# Designing a minibinder for a Streptomyces AbfB domain-containing protein

Our target was an AbfB domain-containing protein from Streptomyces.

Target sequence: MSSIAPVSGGVALPTDTTRSLQSVNFPGRYAAVRSDSLGYLDPVSTSSTTPVKQSATFTIVPGLADGSCYSFRDASGRYLRHKNLRIGFDAPGGTALFNKDATYCARPGSTAGSVSLESYNYPGRYLRHYNYELRIDPIQDTATFRADSSFKAVNPWA

Starting minibinder: MLEDFYNVFMKVVDEYPELKKYKPFIEAIILFFIKPLEEIIKSGKYSEDEIEEIIDEKKQILLNMADEMIEKAKKQ

Co-folded model of the target and the binder:
Amino acid sequence: MSSIAPVSGGVALPTDTTRSLQSVNFPGRYAAVRSDSLGYLDPVSTSSTTPVKQSATFTIVPGLADGSCYSFRDASGRYLRHKNLRIGFDAPGGTALFNKDATYCARPGSTAGSVSLESYNYPGRYLRHYNYELRIDPIQDTATFRADSSFKAVNPWA
Amino acid sequence: MLEDFYNVFMKVVDEYPELKKYKPFIEAIILFFIKPLEEIIKSGKYSEDEIEEIIDEKKQILLNMADEMIEKAKKQ
Repeated sequence: MSSIAPVSGGVALPTDTTRSLQSVNFPGRYAAVRSDSLGYLDPVSTSSTTPVKQSATFTIVPGLADGSCYSFRDASGRYLRHKNLRIGFDAPGGTALFNKDATYCARPGSTAGSVSLESYNYPGRYLRHYNYELRIDPIQDTATFRADSSFKAVNPWA
Repeated sequence: MLEDFYNVFMKVVDEYPELKKYKPFIEAIILFFIKPLEEIIKSGKYSEDEIEEIIDEKKQILLNMADEMIEKAKKQ
């Protein structure tokens, strides 16, 4: 039955480019790394300092574990990865597990032009913000979860 | 390493009301699995990377079970 599986319409992100990941439901906030090396949803604006703008700027690359998915590298060469369900940014460990933890597969987001990011090795769990912390959580059929897990890849702040 | 394993599950239990009444049971299961993992680590037979993979596999299994318990409880 053709209605069960999409024939086309995969979601794609621009690779080998820098972007910022804007929250759909908090559009003044962006995925960012702080000095503790953890991922947050932080405010960024034209008045923000250069370090703050840089903290929300990532290079999108083909996924370290699967080139059909994506990984996100910060200015220091660290990768967005989940560890104990919490998003952090770590230097590439060179292991299969690190590569899987740092790989995310793009799915449609809650609004046009947005994406959600499913964990490659923890399928069914999506990158989302919760109390301004980034983590991977199981998908929920709620407007709140869909919005919390939806991001737009916009022009980079730095 | 095994402290993080225990803590990730207790965090999940505390965040989901559907699991709260089962907390003592869930904790007992997790502690029961910790002992064989301690033996694997102490054996010296595995590299640190291999140990991380083994622990991650168990994390995935237990998290999937917790997700199923949450879904079942929501439908009662």

Every structure and every effect on binding described here came from computation, not from experiment.

## K11Y and D49L

Here's the takeaway for K11Y with D49L: predicted binding deteriorated. On the binder's first helix, Lys11 had sat near the target's Arg135, positive beside positive, while Asp49 on the third helix had rested against the target's Thr95. Removing a repulsion sounds helpful, but this mutant could not be placed reliably on the target, and neither substitution could be blamed alone. The starting design remained our baseline.

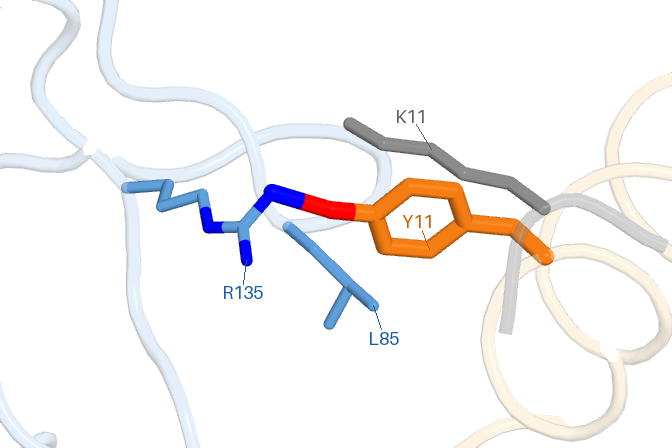
K11Y beside the target's Leu85 and Arg135, with the old side chain in gray, the new one in orange and target residues in blue. Only one of the repeated predictions is pictured each time, with dashes for its possible hydrogen bonds; a bond that most other predictions lack is treated as absent in the text.

## K11Q and D67P

With K11Q and D67P in place, the binder appeared to match the baseline in the prediction. Glutamine removed the charge beside the target's Arg135, and proline replaced a third-helix aspartate that had only grazed the target's Arg125 and Pro138. Neither newcomer held a consistent contact. Perhaps neither original side chain contributed much, although opposing effects could have cancelled. The pair was not kept.

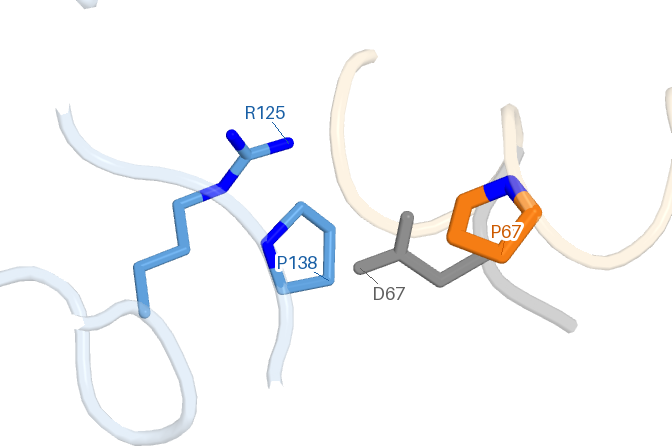
D67P, shown with the target's Arg125 and Pro138.

## Q60N

Carrying Q60N, the binder was predicted to bind worse than the baseline. Its Gln60, on the third helix, had lain against the target's Tyr122, and with asparagine there the binding arrangement became uncertain. Notice how small the change was: the same amide, one methylene shorter. That suggests reach mattered here, and glutamine stayed.

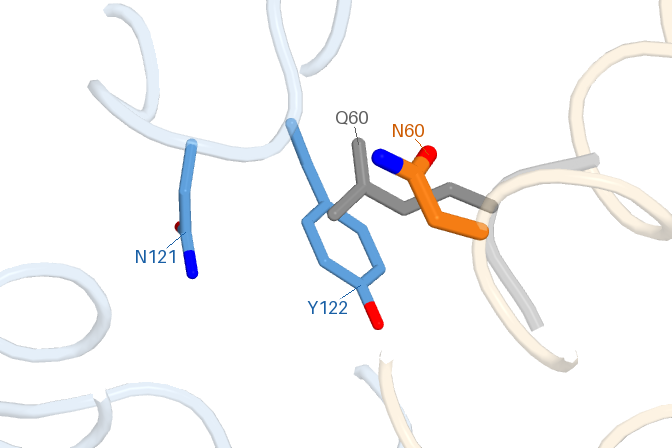
Q60N, shown with the target's Asn121 and Tyr122.

## K11M and Q60P

The computed effect of K11M with Q60P was reduced target engagement. The binder gave up both the charge near the target's Arg135 and the glutamine against the target's Tyr122, and no dependable complex emerged. Proline lacks the backbone hydrogen that a helix uses for bonding, so it may have distorted the third helix, though its effect was not separated from methionine's. Both were dropped.

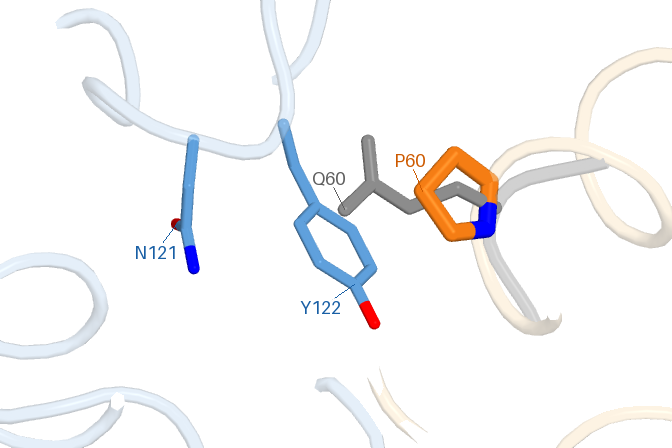
Q60P, overlaid on the earlier design's pose, with the target's Asn121 and Tyr122.

## D56L

For D56L, the takeaway was that modelled binding weakened. Asp56, on the binder's third helix, had leaned on the target's Leu97 and Tyr122 and hydrogen-bonded to that tyrosine, despite the like charge of the target's nearby Asp101. Leucine offered no repulsion but no side-chain hydrogen bond either, and the mutant's position was unresolved. Aspartate's polarity and fit apparently outweighed the cost of its charge, and it stayed.

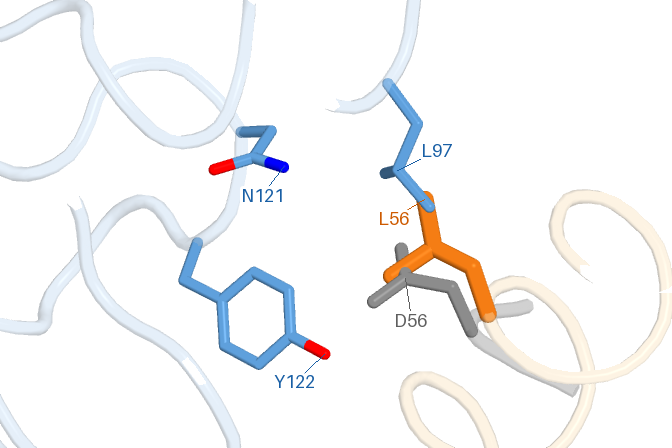
D56L, overlaid on the earlier design's pose, with the target's Leu97, Asn121 and Tyr122.

## Y16D

With Y16D in place, the binder was predicted to underperform the baseline. Its Tyr16, in the loop after the first helix, had merely brushed the target's Pro138 and Gln140, yet the mutant had no trustworthy placement. Such light contacts hardly explain the loss, though the ring may have helped organize the loop. The baseline stood.

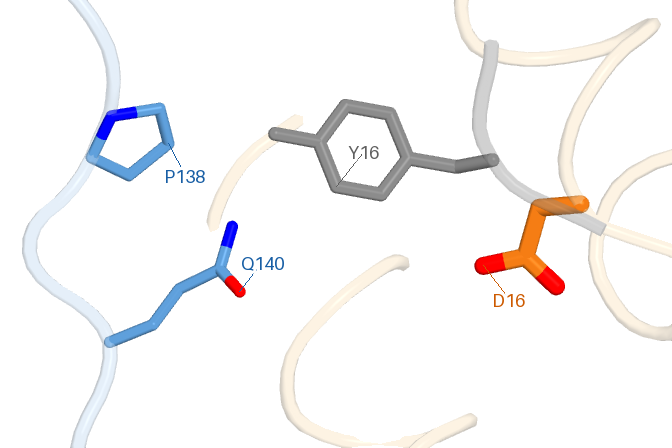
Y16D, overlaid on the earlier design's pose, with the target's Pro138 and Gln140.

## K59M

Carrying K59M, the binder was expected to bind better than the baseline. Lys59, on its third helix, had hydrogen-bonded to the target's Asn84, whereas methionine settled against the target's Tyr122. A flexible, nonpolar side chain suits an aromatic ring, and that contact was plausibly worth more than a hydrogen bond for which water competes. This mutant became the baseline.

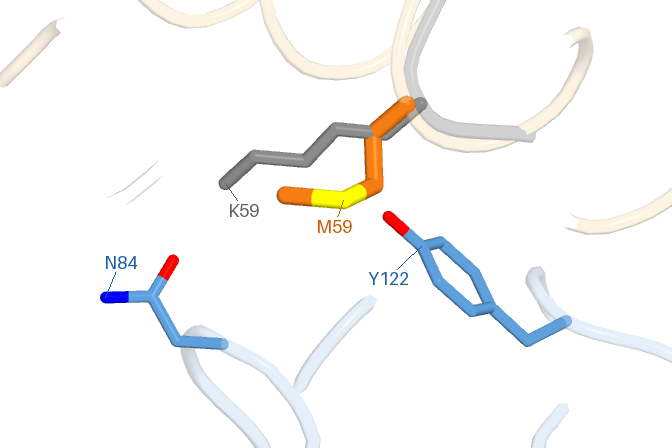
K59M, shown with the target's Asn84 and Tyr122.

## D4L and E52R

Together, D4L and E52R sharply reduced computed engagement. Asp4, on the binder's first helix, had hydrogen-bonded to the target's Asn84, and Glu52, on the third, had skimmed the target's Leu97. Leucine's side chain could not supply that bond, and arginine reversed a charge. With no credible complex to inspect, the cause stayed open, and neither was kept.

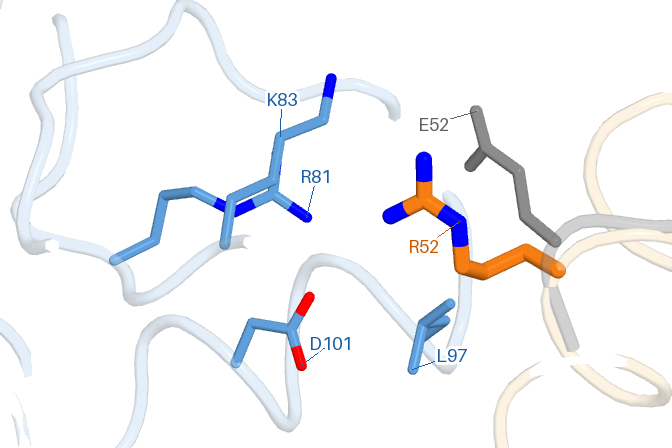
E52R, overlaid on the earlier design's pose, with the target's Arg81, Lys83, Leu97 and Asp101.

## V12M and D56G

Here's the takeaway for V12M with D56G: predicted binding deteriorated badly. The binder's Val12, on the first helix, had made only glancing contact with the target's Leu85, and methionine added bulk there. Glycine erased the side chain that had met the target's Leu97 and Tyr122, and it also tends to loosen helices. Either change might explain why this discarded mutant found no clear seat on the target.

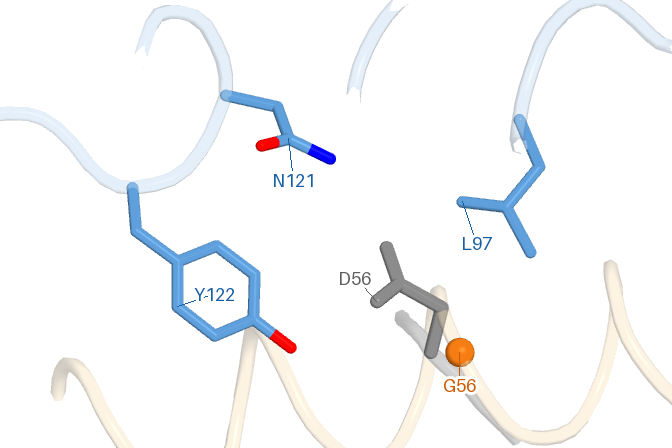
D56G, shown with the target's Leu97, Asn121 and Tyr122.

## Y16E and D56S

With Y16E and D56S in place, the modelled binder fell short of the baseline. Its Glu16 made no lasting contact where tyrosine had brushed the target's Pro138 and Gln140. Its Ser56 still hydrogen-bonded to the target's Tyr122, but lost aspartate's packing against that ring and the target's Leu97. Thinner contact at either site could have been responsible, and the baseline was unchanged.

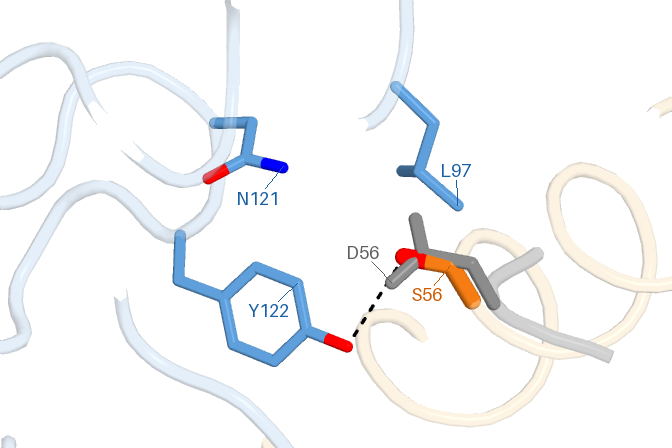
D56S, shown with the target's Leu97, Asn121 and Tyr122.

## M59I and Q60F

Carrying M59I and Q60F, the binder was predicted to bind less well than the baseline. Both original residues had pressed against the target's Tyr122. The shorter, branched Ile59 scarcely reached it, while the binder's Phe60 kept that contact and added the target's Pro123. So an extra contact did not guarantee a gain, perhaps because the fit around the tyrosine suffered. The pair was set aside.

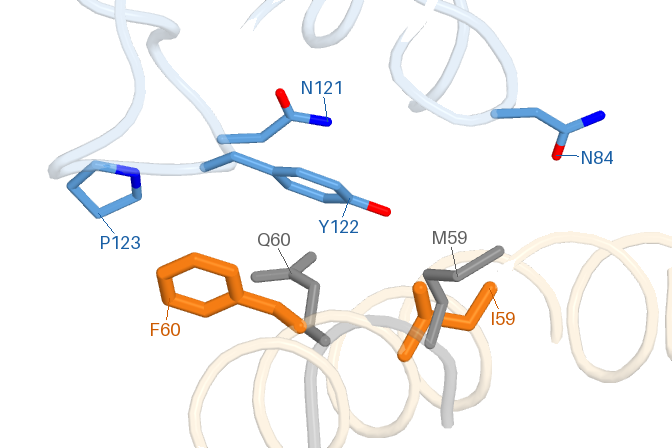
Q60F and M59I, shown with the target's Asn84, Asn121, Tyr122 and Pro123.

## D56F and D67L

The computed effect of D56F with D67L was a large drop in engagement. In this baseline, the binder's Asp67 formed a salt bridge with the target's Arg125, and its Asp56 hydrogen-bonded to the target's Tyr122. Nonpolar side chains could make neither interaction, and phenylalanine may also have been too bulky. The mutant's placement was too uncertain to check this, and both aspartates stayed.

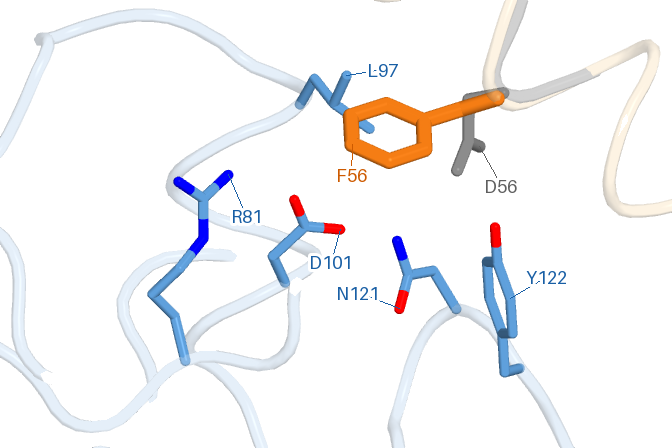
D56F, overlaid on the earlier design's pose, with the target's Arg81, Leu97, Asp101, Asn121 and Tyr122.

## E53F and L63Y

For E53F with L63Y, the takeaway was much weaker predicted binding. On the binder's third helix, Glu53 had lightly touched the target's Ala96 and Leu97, while Leu63 had nestled against the target's Leu85 and Tyr122. No convincing complex formed with the two aromatics. Tyrosine may have crowded a spot that suited leucine, but that substitution was not tested alone. Neither went forward.

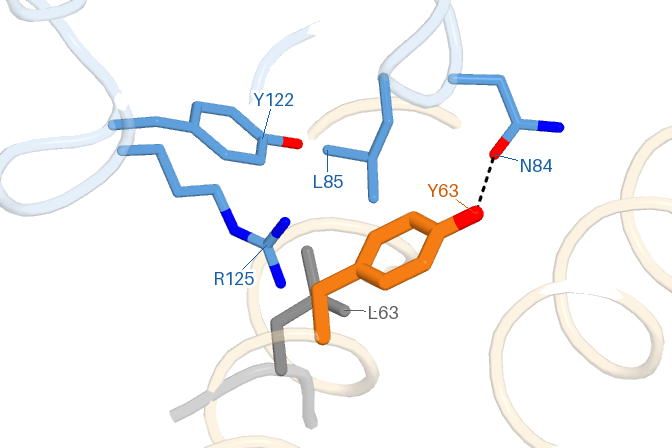
L63Y, shown with the target's Asn84, Leu85, Tyr122 and Arg125.

## D56S

With only D56S in place, the binder appeared to underperform the baseline in the calculation. Serine touched the target's Leu97 and hydrogen-bonded to the target's Tyr122, including through the backbone, but lacked aspartate's packing against that tyrosine. Keeping hydrogen bonds and removing the charge near the target's Asp101 were therefore not enough. Aspartate's shape probably counted too, and it was retained.

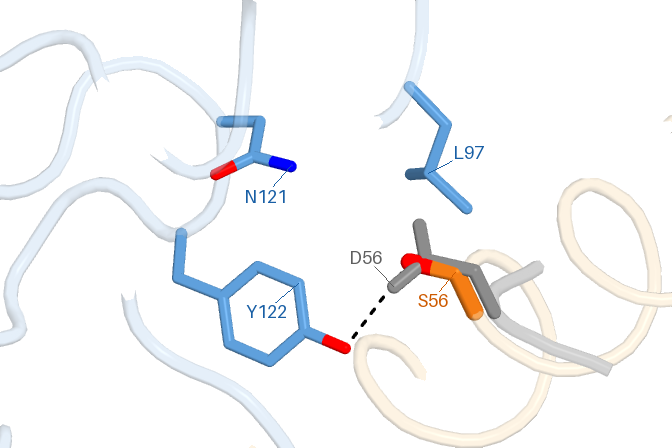
D56S beside the target's Leu97, Asn121 and Tyr122.

## D4Y and Y16Q

Carrying D4Y and Y16Q, the binder was expected to bind far worse than the baseline. A large ring replaced the aspartate that had hydrogen-bonded to the target's Asn84, and glutamine replaced the loop tyrosine near the target's Pro138 and Gln140. The mutant could not be positioned with any assurance, so the contacts could not tell us which change hurt. Both were discarded.

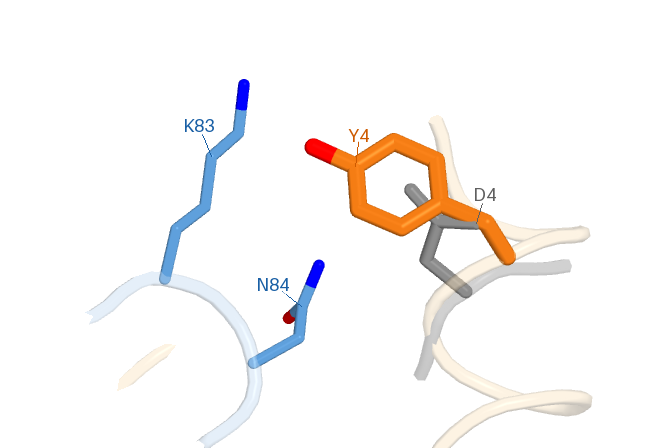
D4Y, shown with the target's Lys83 and Asn84.

## Y22K and I26L

The computed effect of Y22K with I26L was improved target engagement. Both positions lay on the binder's second helix, and neither consistently touched the target before or after, so contacts did not explain the gain. Lysine and leucine generally favor helices more than tyrosine and isoleucine do, which makes a steadier fold one possibility. Both joined K59M in the baseline.

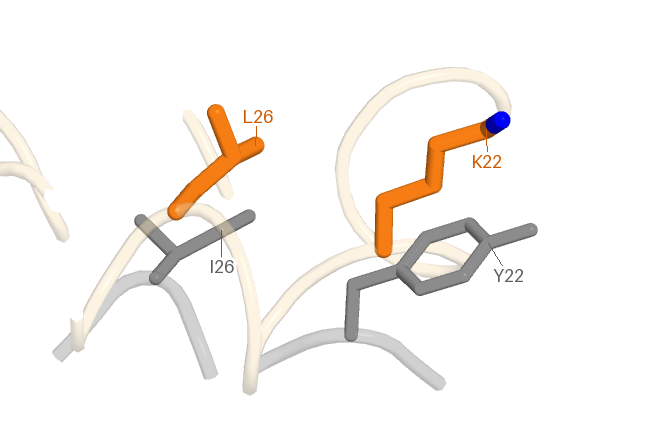
Y22K and I26L, with no target residue near enough to be drawn.

## V8T and M69E

Here's the takeaway for V8T with M69E: predicted binding improved. On the binder's first helix, Thr8 lay against the target's Asn84 and Leu85, just as valine had. Threonine has a similar shape but trades a methyl for a hydroxyl, which might suit that partly polar patch. Binder position 69, on the third helix, held no regular target contact either way, although it could have acted indirectly. Neither earned the credit alone, and both entered the baseline.

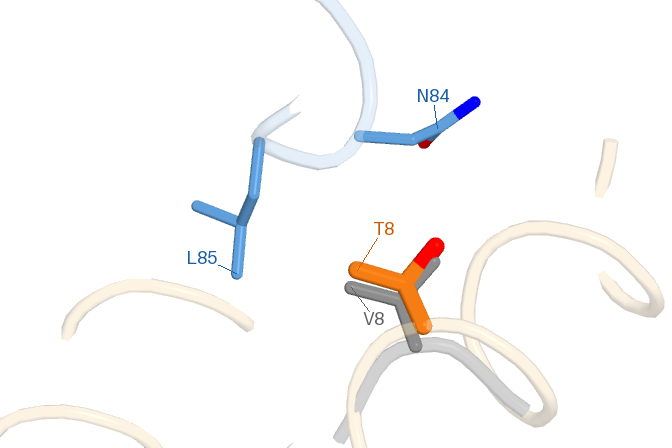
V8T, shown with the target's Asn84 and Leu85.

## Q60M and D67Y

With Q60M and D67Y in place, the binder was predicted to fall far below the baseline. Locally, things looked reasonable: its Met60 still met the target's Tyr122, and its Tyr67 rested on the target's Pro138, which aspartate had only grazed. But consider the neighbors. The binder's Met59 lost the target's Tyr122 and its Leu63 lost the target's Arg125, while its Asp49 picked up the target's Thr95. The third helix may have shifted at the expense of its central contacts, and the pair was dropped.

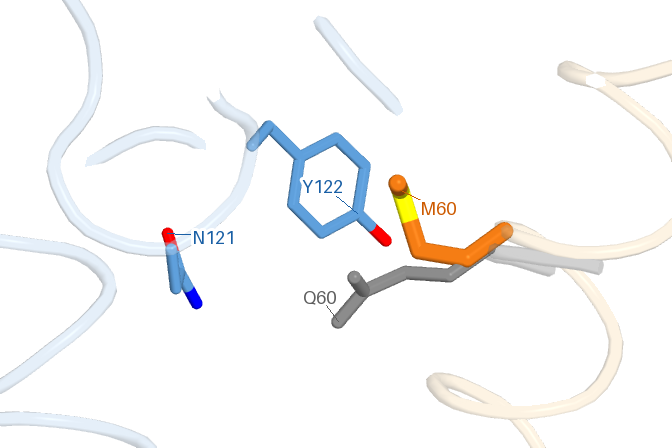
Q60M, shown with the target's Asn121 and Tyr122.

## Y16T and Q60N

Carrying Y16T and Q60N, the binder bound worse than the baseline in the prediction. By now its Tyr16 lay against the target's Pro138, a favorable kind of ring-to-ring contact that threonine did not maintain. Its Asn60 still reached the target's Tyr122, although Q60N alone had been unfavorable earlier. Both substitutions may have contributed, and neither was kept.

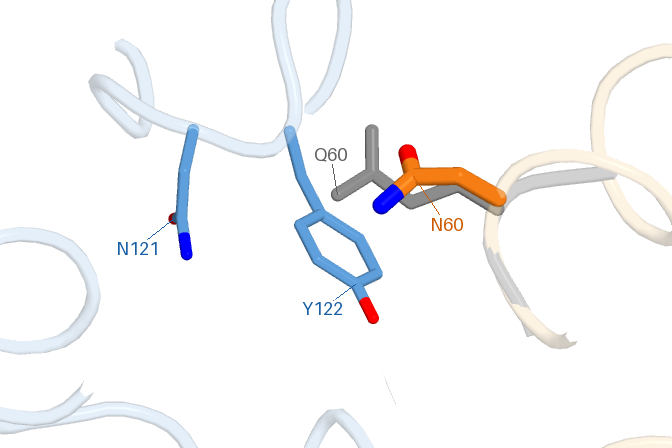
Q60N beside the target's Asn121 and Tyr122.

## K59M, Y22K, I26L, V8T and M69E together

The best design carried these five substitutions. It was predicted to bind far better than the starting design, and its interface was modelled with confidence.

Final minibinder: MLEDFYNTFMKVVDEYPELKKKKPFLEAIILFFIKPLEEIIKSGKYSEDEIEEIIDEKMQILLNMADEEIEKAKKQ

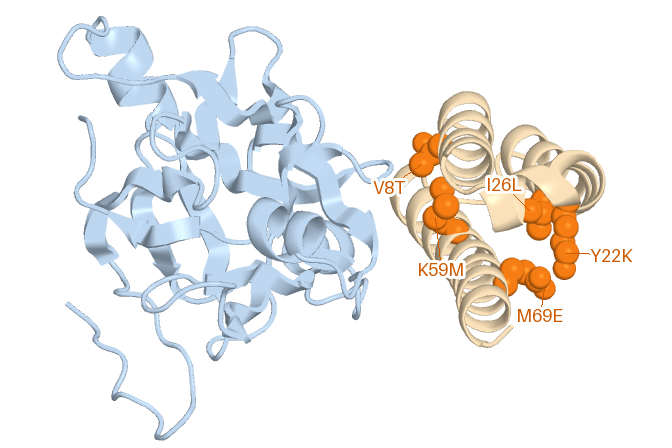
The whole final complex, with the target in pale blue, the binder in pale orange and the side chains that differ from the start as orange spheres.

So what did this target want from a binder? Above all, the predictions favored a third helix fitted closely around the target's Tyr122. On the binder, that meant aspartate at 56 for both packing and hydrogen bonding, flexible nonpolar methionine at 59, glutamine at 60, and leucine at 63, which also reached the target's Leu85 and Arg125. The binder's Glu53 and Asp56 covered the target's Leu97.

Around that center, the favored binder had a small side chain at 8 against the target's Asn84 and Leu85, an acidic Glu15 in a salt bridge with the target's Arg135, and an aromatic ring at 16 against the target's Pro138. Glu15 was never varied, so the case for it rested on the structure alone. Changes away from the interface, on the binder's second helix, also improved predicted binding.

The predictions argued against replacing the binder's Asp56, Gln60 or Tyr16, since every mutant that did so lost ground, though many carried a second substitution. Mutants that put new aromatic rings along the interface also fared poorly, always as part of a pair. And no mutant that removed a like-charge pairing, at binder position 11 or 56, brought a predicted gain. Before you remove an awkward charge, look at what else that side chain is doing.